The target is a DUF6922 domain-containing protein from the Microgenomates group, and the sequence used may be just one domain of it. The site is mostly helical and rich in hydrophobic side chains, with a few loop residues alongside. The binder is a 123-residue nanobody, numbered sequentially along its chain rather than by an antibody scheme. All the structures and outcomes here are computed predictions, and none has been tested experimentally.

Target sequence: MGMVPKRLQAVLWSVGTDKLDLQRDKDYIIHQILAYGRWEDIKWLFSTYGMSQVKDVFVKHPAKDYYPAGFKFVSKILLRVGDALDFQKYDRFAPRVIG

Starting nanobody: QVQLQESGGGLVQPGGSLRLSCAASGDTSNIMGSGWYRQAPGHQRELVAVKDFDGETEYTESVKGRFTISRDNARKMVYLQMNSLKPEDTAVYYCNAQVYRGRTFGNSEDKYWGQGTQVTVSS

Modelled complex:
Amino acid sequence: MGMVPKRLQAVLWSVGTDKLDLQRDKDYIIHQILAYGRWEDIKWLFSTYGMSQVKDVFVKHPAKDYYPAGFKFVSKILLRVGDALDFQKYDRFAPRVIG
Amino acid sequence: QVQLQESGGGLVQPGGSLRLSCAASGDTSNIMGSGWYRQAPGHQRELVAVKDFDGETEYTESVKGRFTISRDNARKMVYLQMNSLKPEDTAVYYCNAQVYRGRTFGNSEDKYWGQGTQVTVSS
Repeated sequence: MGMVPKRLQAVLWSVGTDKLDLQRDKDYIIHQILAYGRWEDIKWLFSTYGMSQVKDVFVKHPAKDYYPAGFKFVSKILLRVGDALDFQKYDRFAPRVIG
Repeated sequence: QVQLQESGGGLVQPGGSLRLSCAASGDTSNIMGSGWYRQAPGHQRELVAVKDFDGETEYTESVKGRFTISRDNARKMVYLQMNSLKPEDTAVYYCNAQVYRGRTFGNSEDKYWGQGTQVTVSS
């Protein structure tokens, strides 16, 4: 499958779905859907990339997209990874330089 | 909201079998997992078996090889086949559903429970 379904546009708001590529934009797609997706979007994610690839991106390529509760849900309940994960790498509101 | 109704409990002799059923109704589209728990008098409710949305299962050690959880998504049913029953399996058995919740400040799950069905194993 080389195209992202148009129905995901609401959760993948940074780029038009006709411009997204499943392989090139994998990290963006996975984090956006894990952080903000509906349940049907989550299921699509697992069917598209597989559980192993989703876990690998989440653990090895963190993104600052998550609220504390969402990070806990994704890491502990949904993916069951991350007793050693540092929430600050995922925290949408972690301290950062603002220019 | 999800409603769960258990059935199939009863009195059975040691070594016997029972099949518990759990019917789910209401807004079932966001169920991410289902399971069975049990509670004996004087004990806390404990996990028996769980099956998540991708088909992975977990069982408490004392029931492995004797109990099997299964699911019929079309009928919105979850089952627990209980074989080789022992007096130690006597308890009220509760069906559980884990339901995905999309929230503004982070996704989460809610848990729903049935009313329970009594299983009694005695001679």

In the starting model, M32 of CDR1 lay against the target's W39 and F73. In CDR2, F53 met the target's W39 and F46, and E58 formed a salt bridge with its R80. CDR3 supplied Y100, F105, N107 and E109, which reached a stretch around the target's A35 to I42, along with its Y67, F73 and I77. This design was the first reference, and each variant was built on and compared with the reference of the moment.

The F53L/F105V variant was predicted to bind far less tightly than the reference. The binder's F53 had rested on the target's W39 and F46, and F105 on its Y67, but the variant could not be placed reliably. Both mutations kept hydrophobic character while giving up a ring, so I suspect lost aromatic surface, without being able to blame either alone.

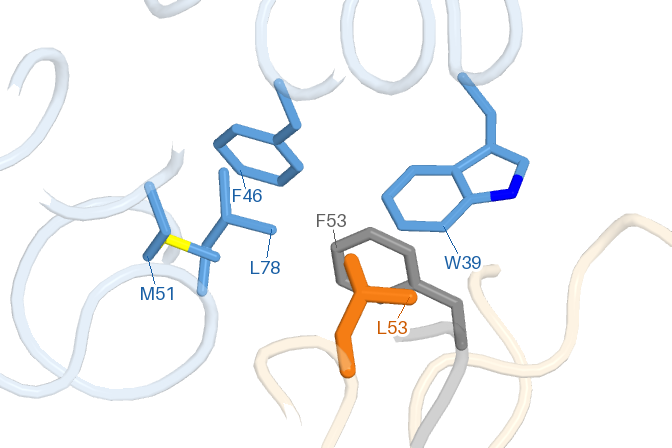
F53L with the target's W39, F46, M51 and L78, with the old side chain in gray, the new one in orange and target residues in blue. The close-ups each come from a single predicted structure, whose polar contacts are dashed; the discussion ignores those that don't recur across predictions.

My read on Y100K/S108M was a probable large loss in affinity. The binder's Y100 had hydrogen-bonded to the backbone of the target's G37 and nestled among R38, W39, I42 and F73, while S108 only grazed F73. No dependable pose emerged. Lysine would bring a positive charge into a largely greasy patch beside an arginine, which seemed the likelier problem.

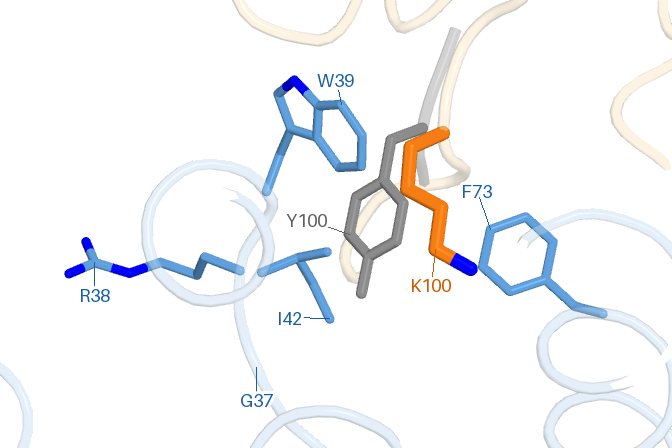
Y100K laid onto the earlier design's pose, with the target's G37, R38, W39, I42 and F73.

As for S29G/N30V, the binder ended up with much worse predicted binding. These CDR1 residues had only brushed the target, S29 at W39 and K43 and N30 at W39, yet the variant had no convincing docked position. Such light contacts do not explain the result, though a glycine next to a β-branched valine might have changed the loop's shape.

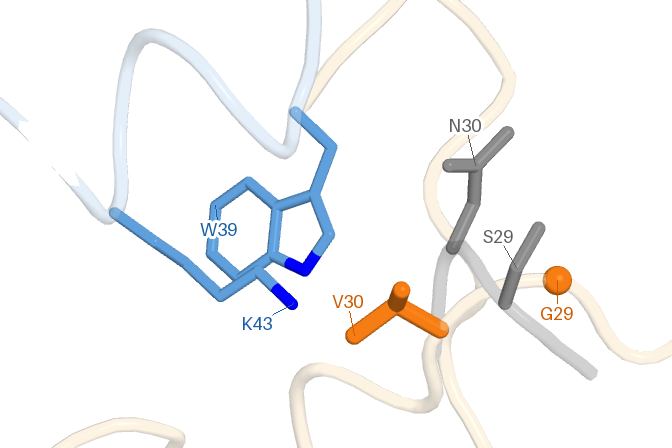
S29G/N30V laid onto the earlier design's pose, with the target's W39 and K43.

Modelling Y100L/T104Y suggested far poorer binding. Again the complex was too uncertain to read new contacts from. Leucine kept position 100 hydrophobic but lacked the tyrosine's flat face and hydroxyl, and the new tyrosine added bulk where T104 had just skimmed the target's Y67. Either could have contributed.

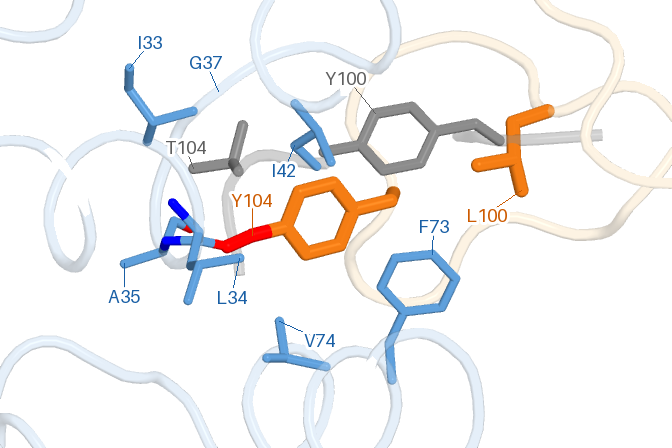
Y100L/T104Y with the target's I33, L34, A35, G37, I42, F73 and V74.

F53T/Y100E, compared with the reference, produced much looser computed binding. It replaced two of the rings that had met the target's W39 with a small polar residue and an acid, and no trustworthy pose remained. Any attraction between glutamate and the target's R38 was apparently too little to compensate.

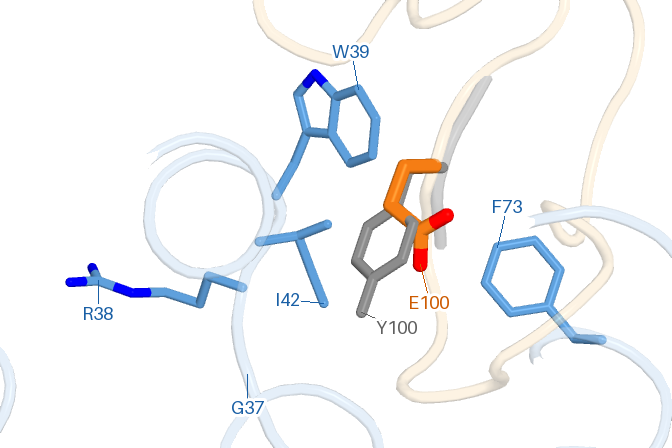
Y100E laid onto the earlier design's pose, with the target's G37, R38, W39, I42 and F73.

The N30K/F105G variant was expected to bind less tightly than the reference. It did keep a readable pose, in which K30 grazed the target's W39 just as asparagine had. G105 retained only a trace of the phenylalanine's contact with the target's Y67. That was the visible loss, although the lysine may have had a cost too.

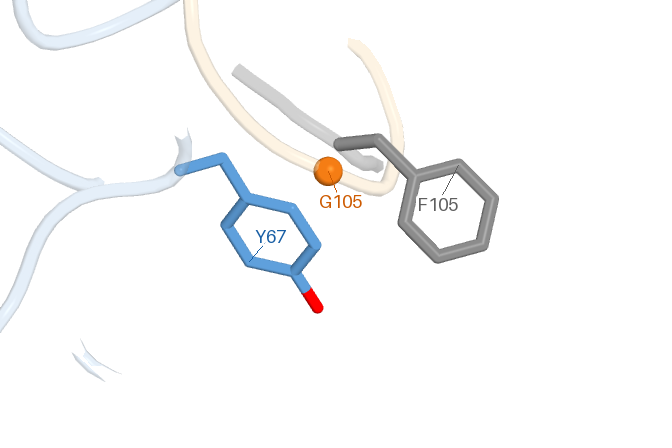
F105G with the target's Y67.

For N30Q/Y100R, my read was probably a steep drop in affinity. The variant could not be docked with any certainty. Glutamine was a mild change at a residue on the fringe of the target's W39, whereas arginine put a charge into the hydrophobic patch next to its R38. I would suspect position 100, as with lysine and glutamate.

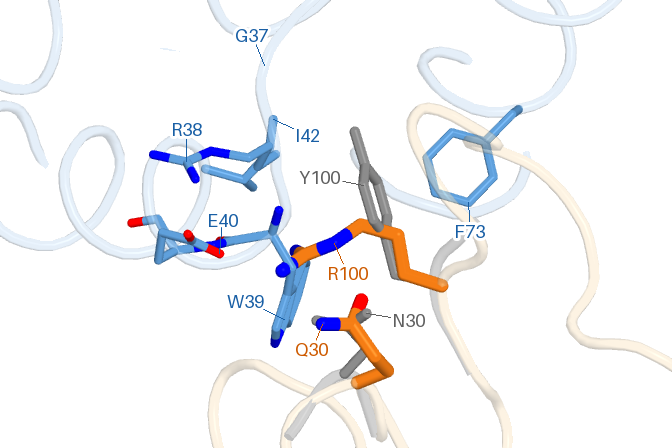
N30Q/Y100R laid onto the earlier design's pose, with the target's G37, R38, W39, E40, I42 and F73.

With Y100F/E109Y, the binder ended up binding better in the prediction. F100 gave up the hydrogen bond to the target's G37 but stayed against R38, W39, I42 and F73, suggesting that the ring mattered more than the hydroxyl. E109 had lain against the target's I77, and Y109 covered both I77 and F73. An aromatic plausibly suited that nonpolar surface better than a carboxylate, though the two mutations were not separated.

Both were carried forward in the new reference. In its model, the binder's N107 hydrogen-bonded to the backbone of the target's G37 rather than A35, N30 sat more firmly on W39, and E58 hardly reached R80.

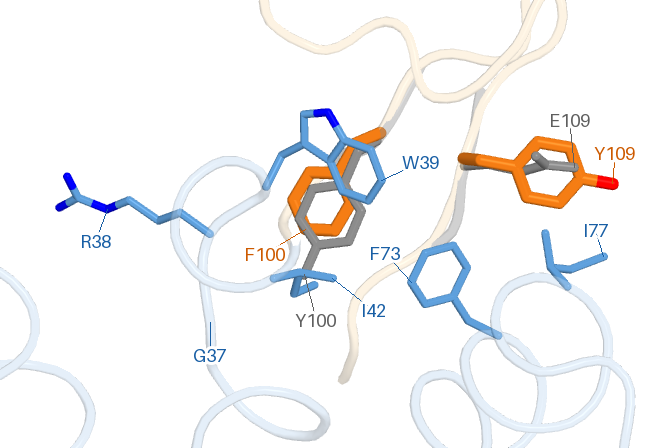
Y100F/E109Y with the target's G37, R38, W39, I42, F73 and I77.

The calculation for E58D/F100L suggested much poorer binding. The shorter D58 lost what little contact the glutamate had with the target's R80. L100 still touched the target's R38, W39 and F73 but no longer I42, and the binder's F53 came away from F46. With both leucine variants faring badly, I inferred that an aliphatic side chain filled this spot less well than a ring.

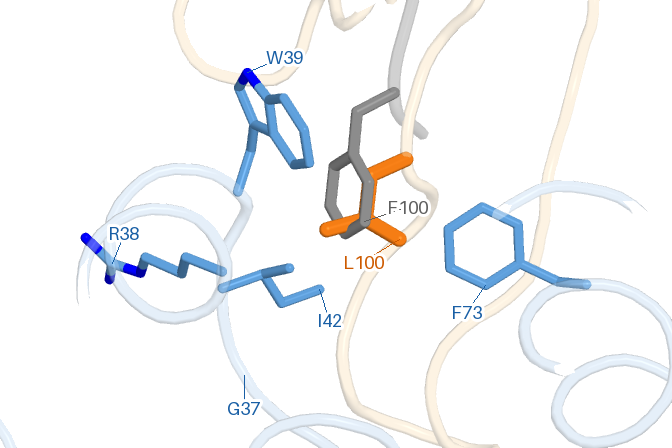
F100L with the target's G37, R38, W39, I42 and F73.

N30S/G106S gave looser predicted binding than the reference. S30 kept only a glancing contact with the target's W39, although the binder's S29 gained a backbone hydrogen bond to that residue. Position 106 stayed peripheral, shifting from the target's Y67 and G70 to A69 and G70. The thinner cover on W39, or the loss of a flexible glycine in CDR3, may have outweighed the new bond.

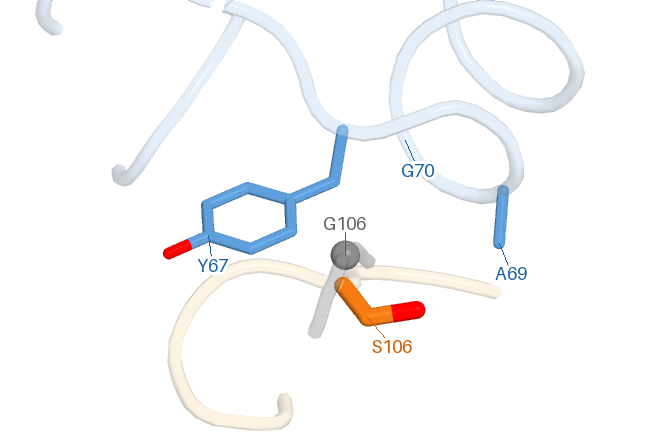
G106S with the target's Y67, A69 and G70.

The F105G/N107P variant was predicted to bind about as well as the reference. G105 lost the ring contact with the target's Y67 but made a backbone-to-backbone hydrogen bond with G70. P107 gave up the hydrogen bond to the target's G37 and lay against G70 and F73, while the binder's N30 slipped off W39. The gains and losses seemed to cancel, so F105 was dispensable in this setting. The reference stayed as it was.

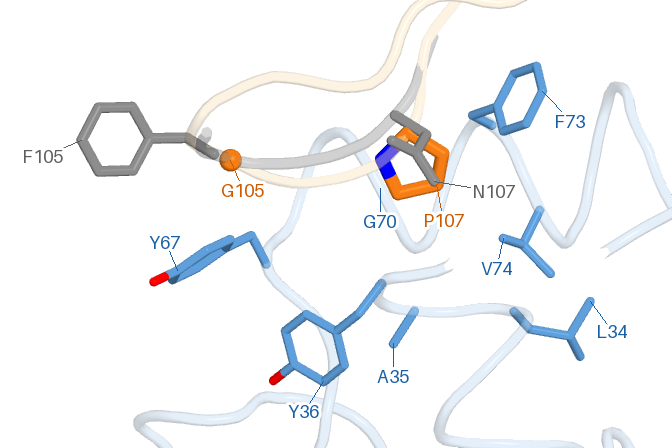
F105G/N107P with the target's L34, A35, Y36, Y67, G70, F73 and V74.

I read M32R/T104E as a likely large loss of affinity. The binder's M32 had lain against the target's W39 and F73, T104 had been marginal at Y67, and the variant found no reliable pose. Both mutations added charge, but arginine in the methionine's hydrophobic seat looked the more disruptive.

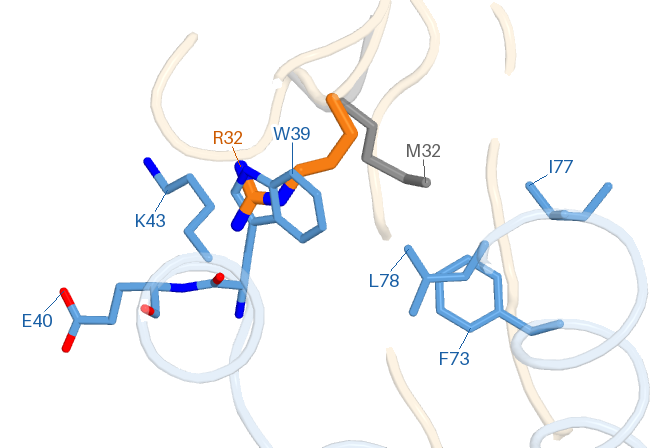
M32R laid onto the earlier design's pose, with the target's W39, E40, K43, F73, I77 and L78.

As for F100Q/Y109F, modelled binding ended up far worse. No credible pose survived. F109 kept the ring that had covered the target's F73 and I77, while Q100 put a polar amide where a ring had met W39 and I42. That pointed to position 100 again, though a role for the hydroxyl of Y109 could not be excluded.

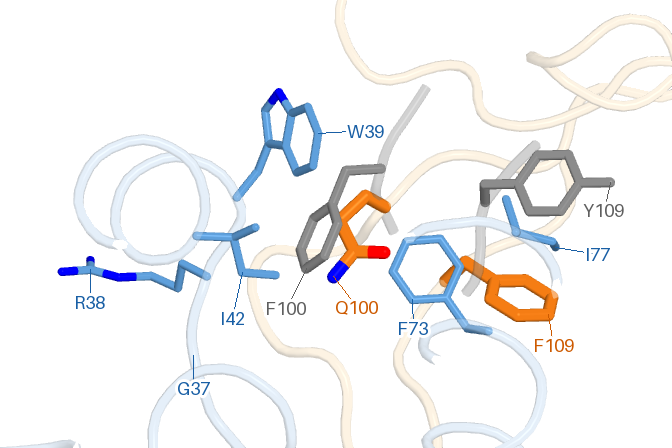
F100Q/Y109F with the target's G37, R38, W39, I42, F73 and I77.

Modelling D52N/S108G suggested better binding to the target. The binder's D52 had made no consistent contact, but N52 settled against the target's R80. Nearby, the binder's D54 gained a salt bridge to R80 and a contact with M51. Position 108 grazed the target's F73 both before and after.

Removing an acid near an arginine might look unhelpful, but the neutral amide may have let CDR2 sit so that D54 could make the ion pair. The glycine could also have helped by relaxing CDR3. Both mutations were carried forward in the new reference.

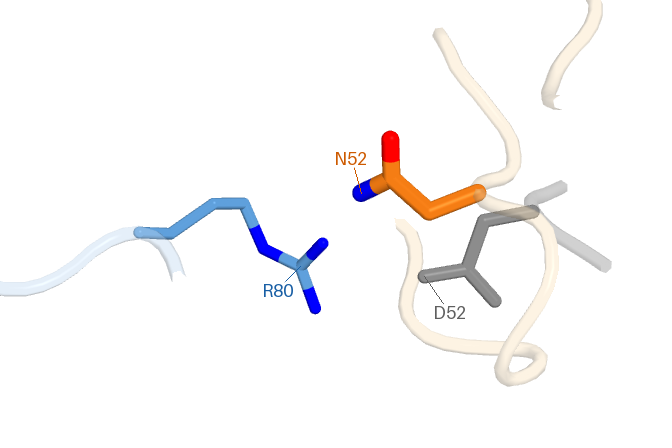
D52N with the target's R80.

F53Y/D54E, set against that reference, produced looser computed binding. The binder's F53 had been lodged among the target's W39, F46, M51 and L78, whereas Y53 met W39 and K43, as though the hydroxyl had steered it out of the hydrophobic cluster. E54 touched the target's F46 and M51 but lost the salt bridge to R80, and N52 also left R80. New salt bridges from the binder's E56 to the target's K55, and from E58 to R80, apparently did not make up for this.

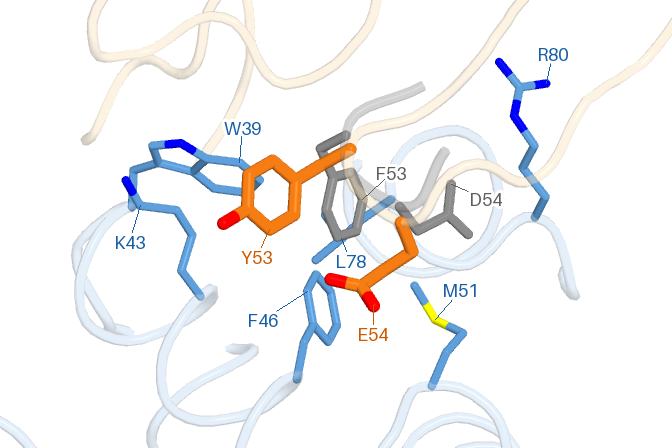
F53Y/D54E with the target's W39, K43, F46, M51, L78 and R80.

The S29M/D54E variant was also expected to bind less tightly than the reference. M29 brushed the target's W39 and K43 much as serine had. E54 lost both the R80 salt bridge and the M51 contact, merely skimming the target's F46, while the binder's N52 left R80 and F53 left M51. Since glutamate kept the charge, its extra length seemed the likely trouble.

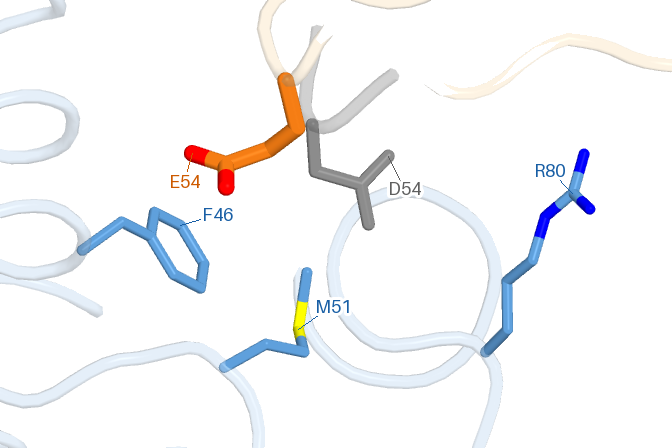
D54E with the target's F46, M51 and R80.

My read on S29V/D54Q was probably a loss in affinity. V29 stayed at the margin of the target's W39 and K43. Q54, longer than aspartate and uncharged, made no salt bridge and only grazed the target's F46 and M51. The binder's N52 again lost R80, F53 lost M51, and N30 lost W39. Its R103 gained a side-chain contact and a hydrogen bond to the backbone at the target's Y36, but this seemed not to offset the loosening of CDR2.

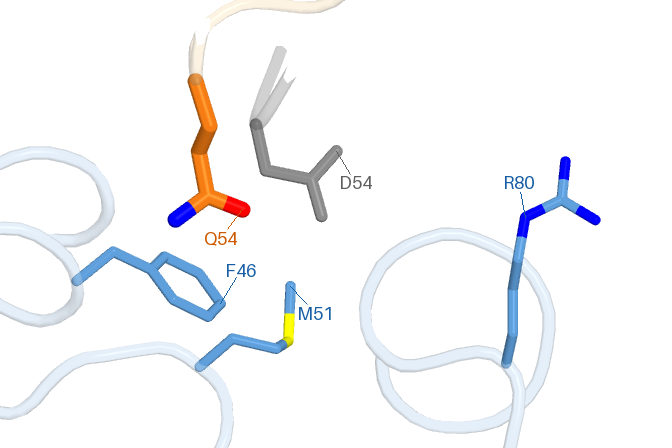
D54Q with the target's F46, M51 and R80.

The best design overall was the starting nanobody with D52N/Y100F/S108G/E109Y. It was predicted to bind better than the start, with moderate confidence in the modelled interface.

Final nanobody: QVQLQESGGGLVQPGGSLRLSCAASGDTSNIMGSGWYRQAPGHQRELVAVKNFDGETEYTESVKGRFTISRDNARKMVYLQMNSLKPEDTAVYYCNAQVFRGRTFGNGYDKYWGQGTQVTVSS

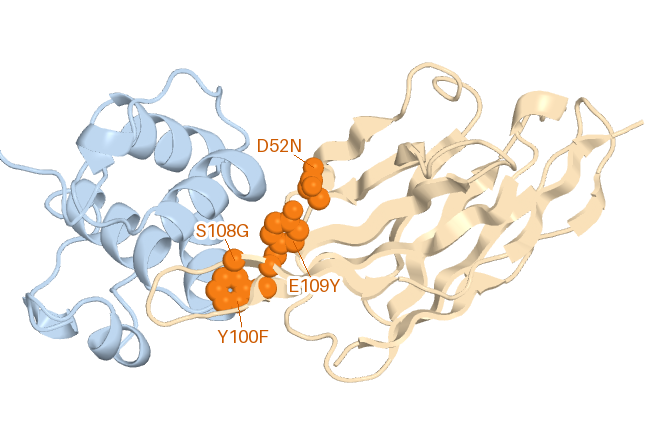
The whole final complex, with the target in pale blue, the binder in pale orange and the side chains that differ from the start as orange spheres.

The predictions favored a binder that covers the target's W39 and F73 with hydrophobic side chains. That meant an aromatic ring at binder position 100, which also reached I42, with methionine at 32 and tyrosine at 109 over F73 and I77. Phenylalanine at 53 suited the cluster of W39, F46, M51 and L78. At the target's R80, they favored a neutral asparagine at binder position 52 and a short aspartate at 54. F105 and N107 contributed contacts, but glycine and proline together could stand in for them.

The predictions went against charged, polar or aliphatic replacements for the ring at 100, arginine at 32, leucine, threonine or tyrosine at 53, and longer side chains at 54. Every variant that changed N30 also fared worse, so I would keep it. Because all the mutations came in pairs, these preferences are inferences, best supported at positions 100 and 54, where different pairings told the same story.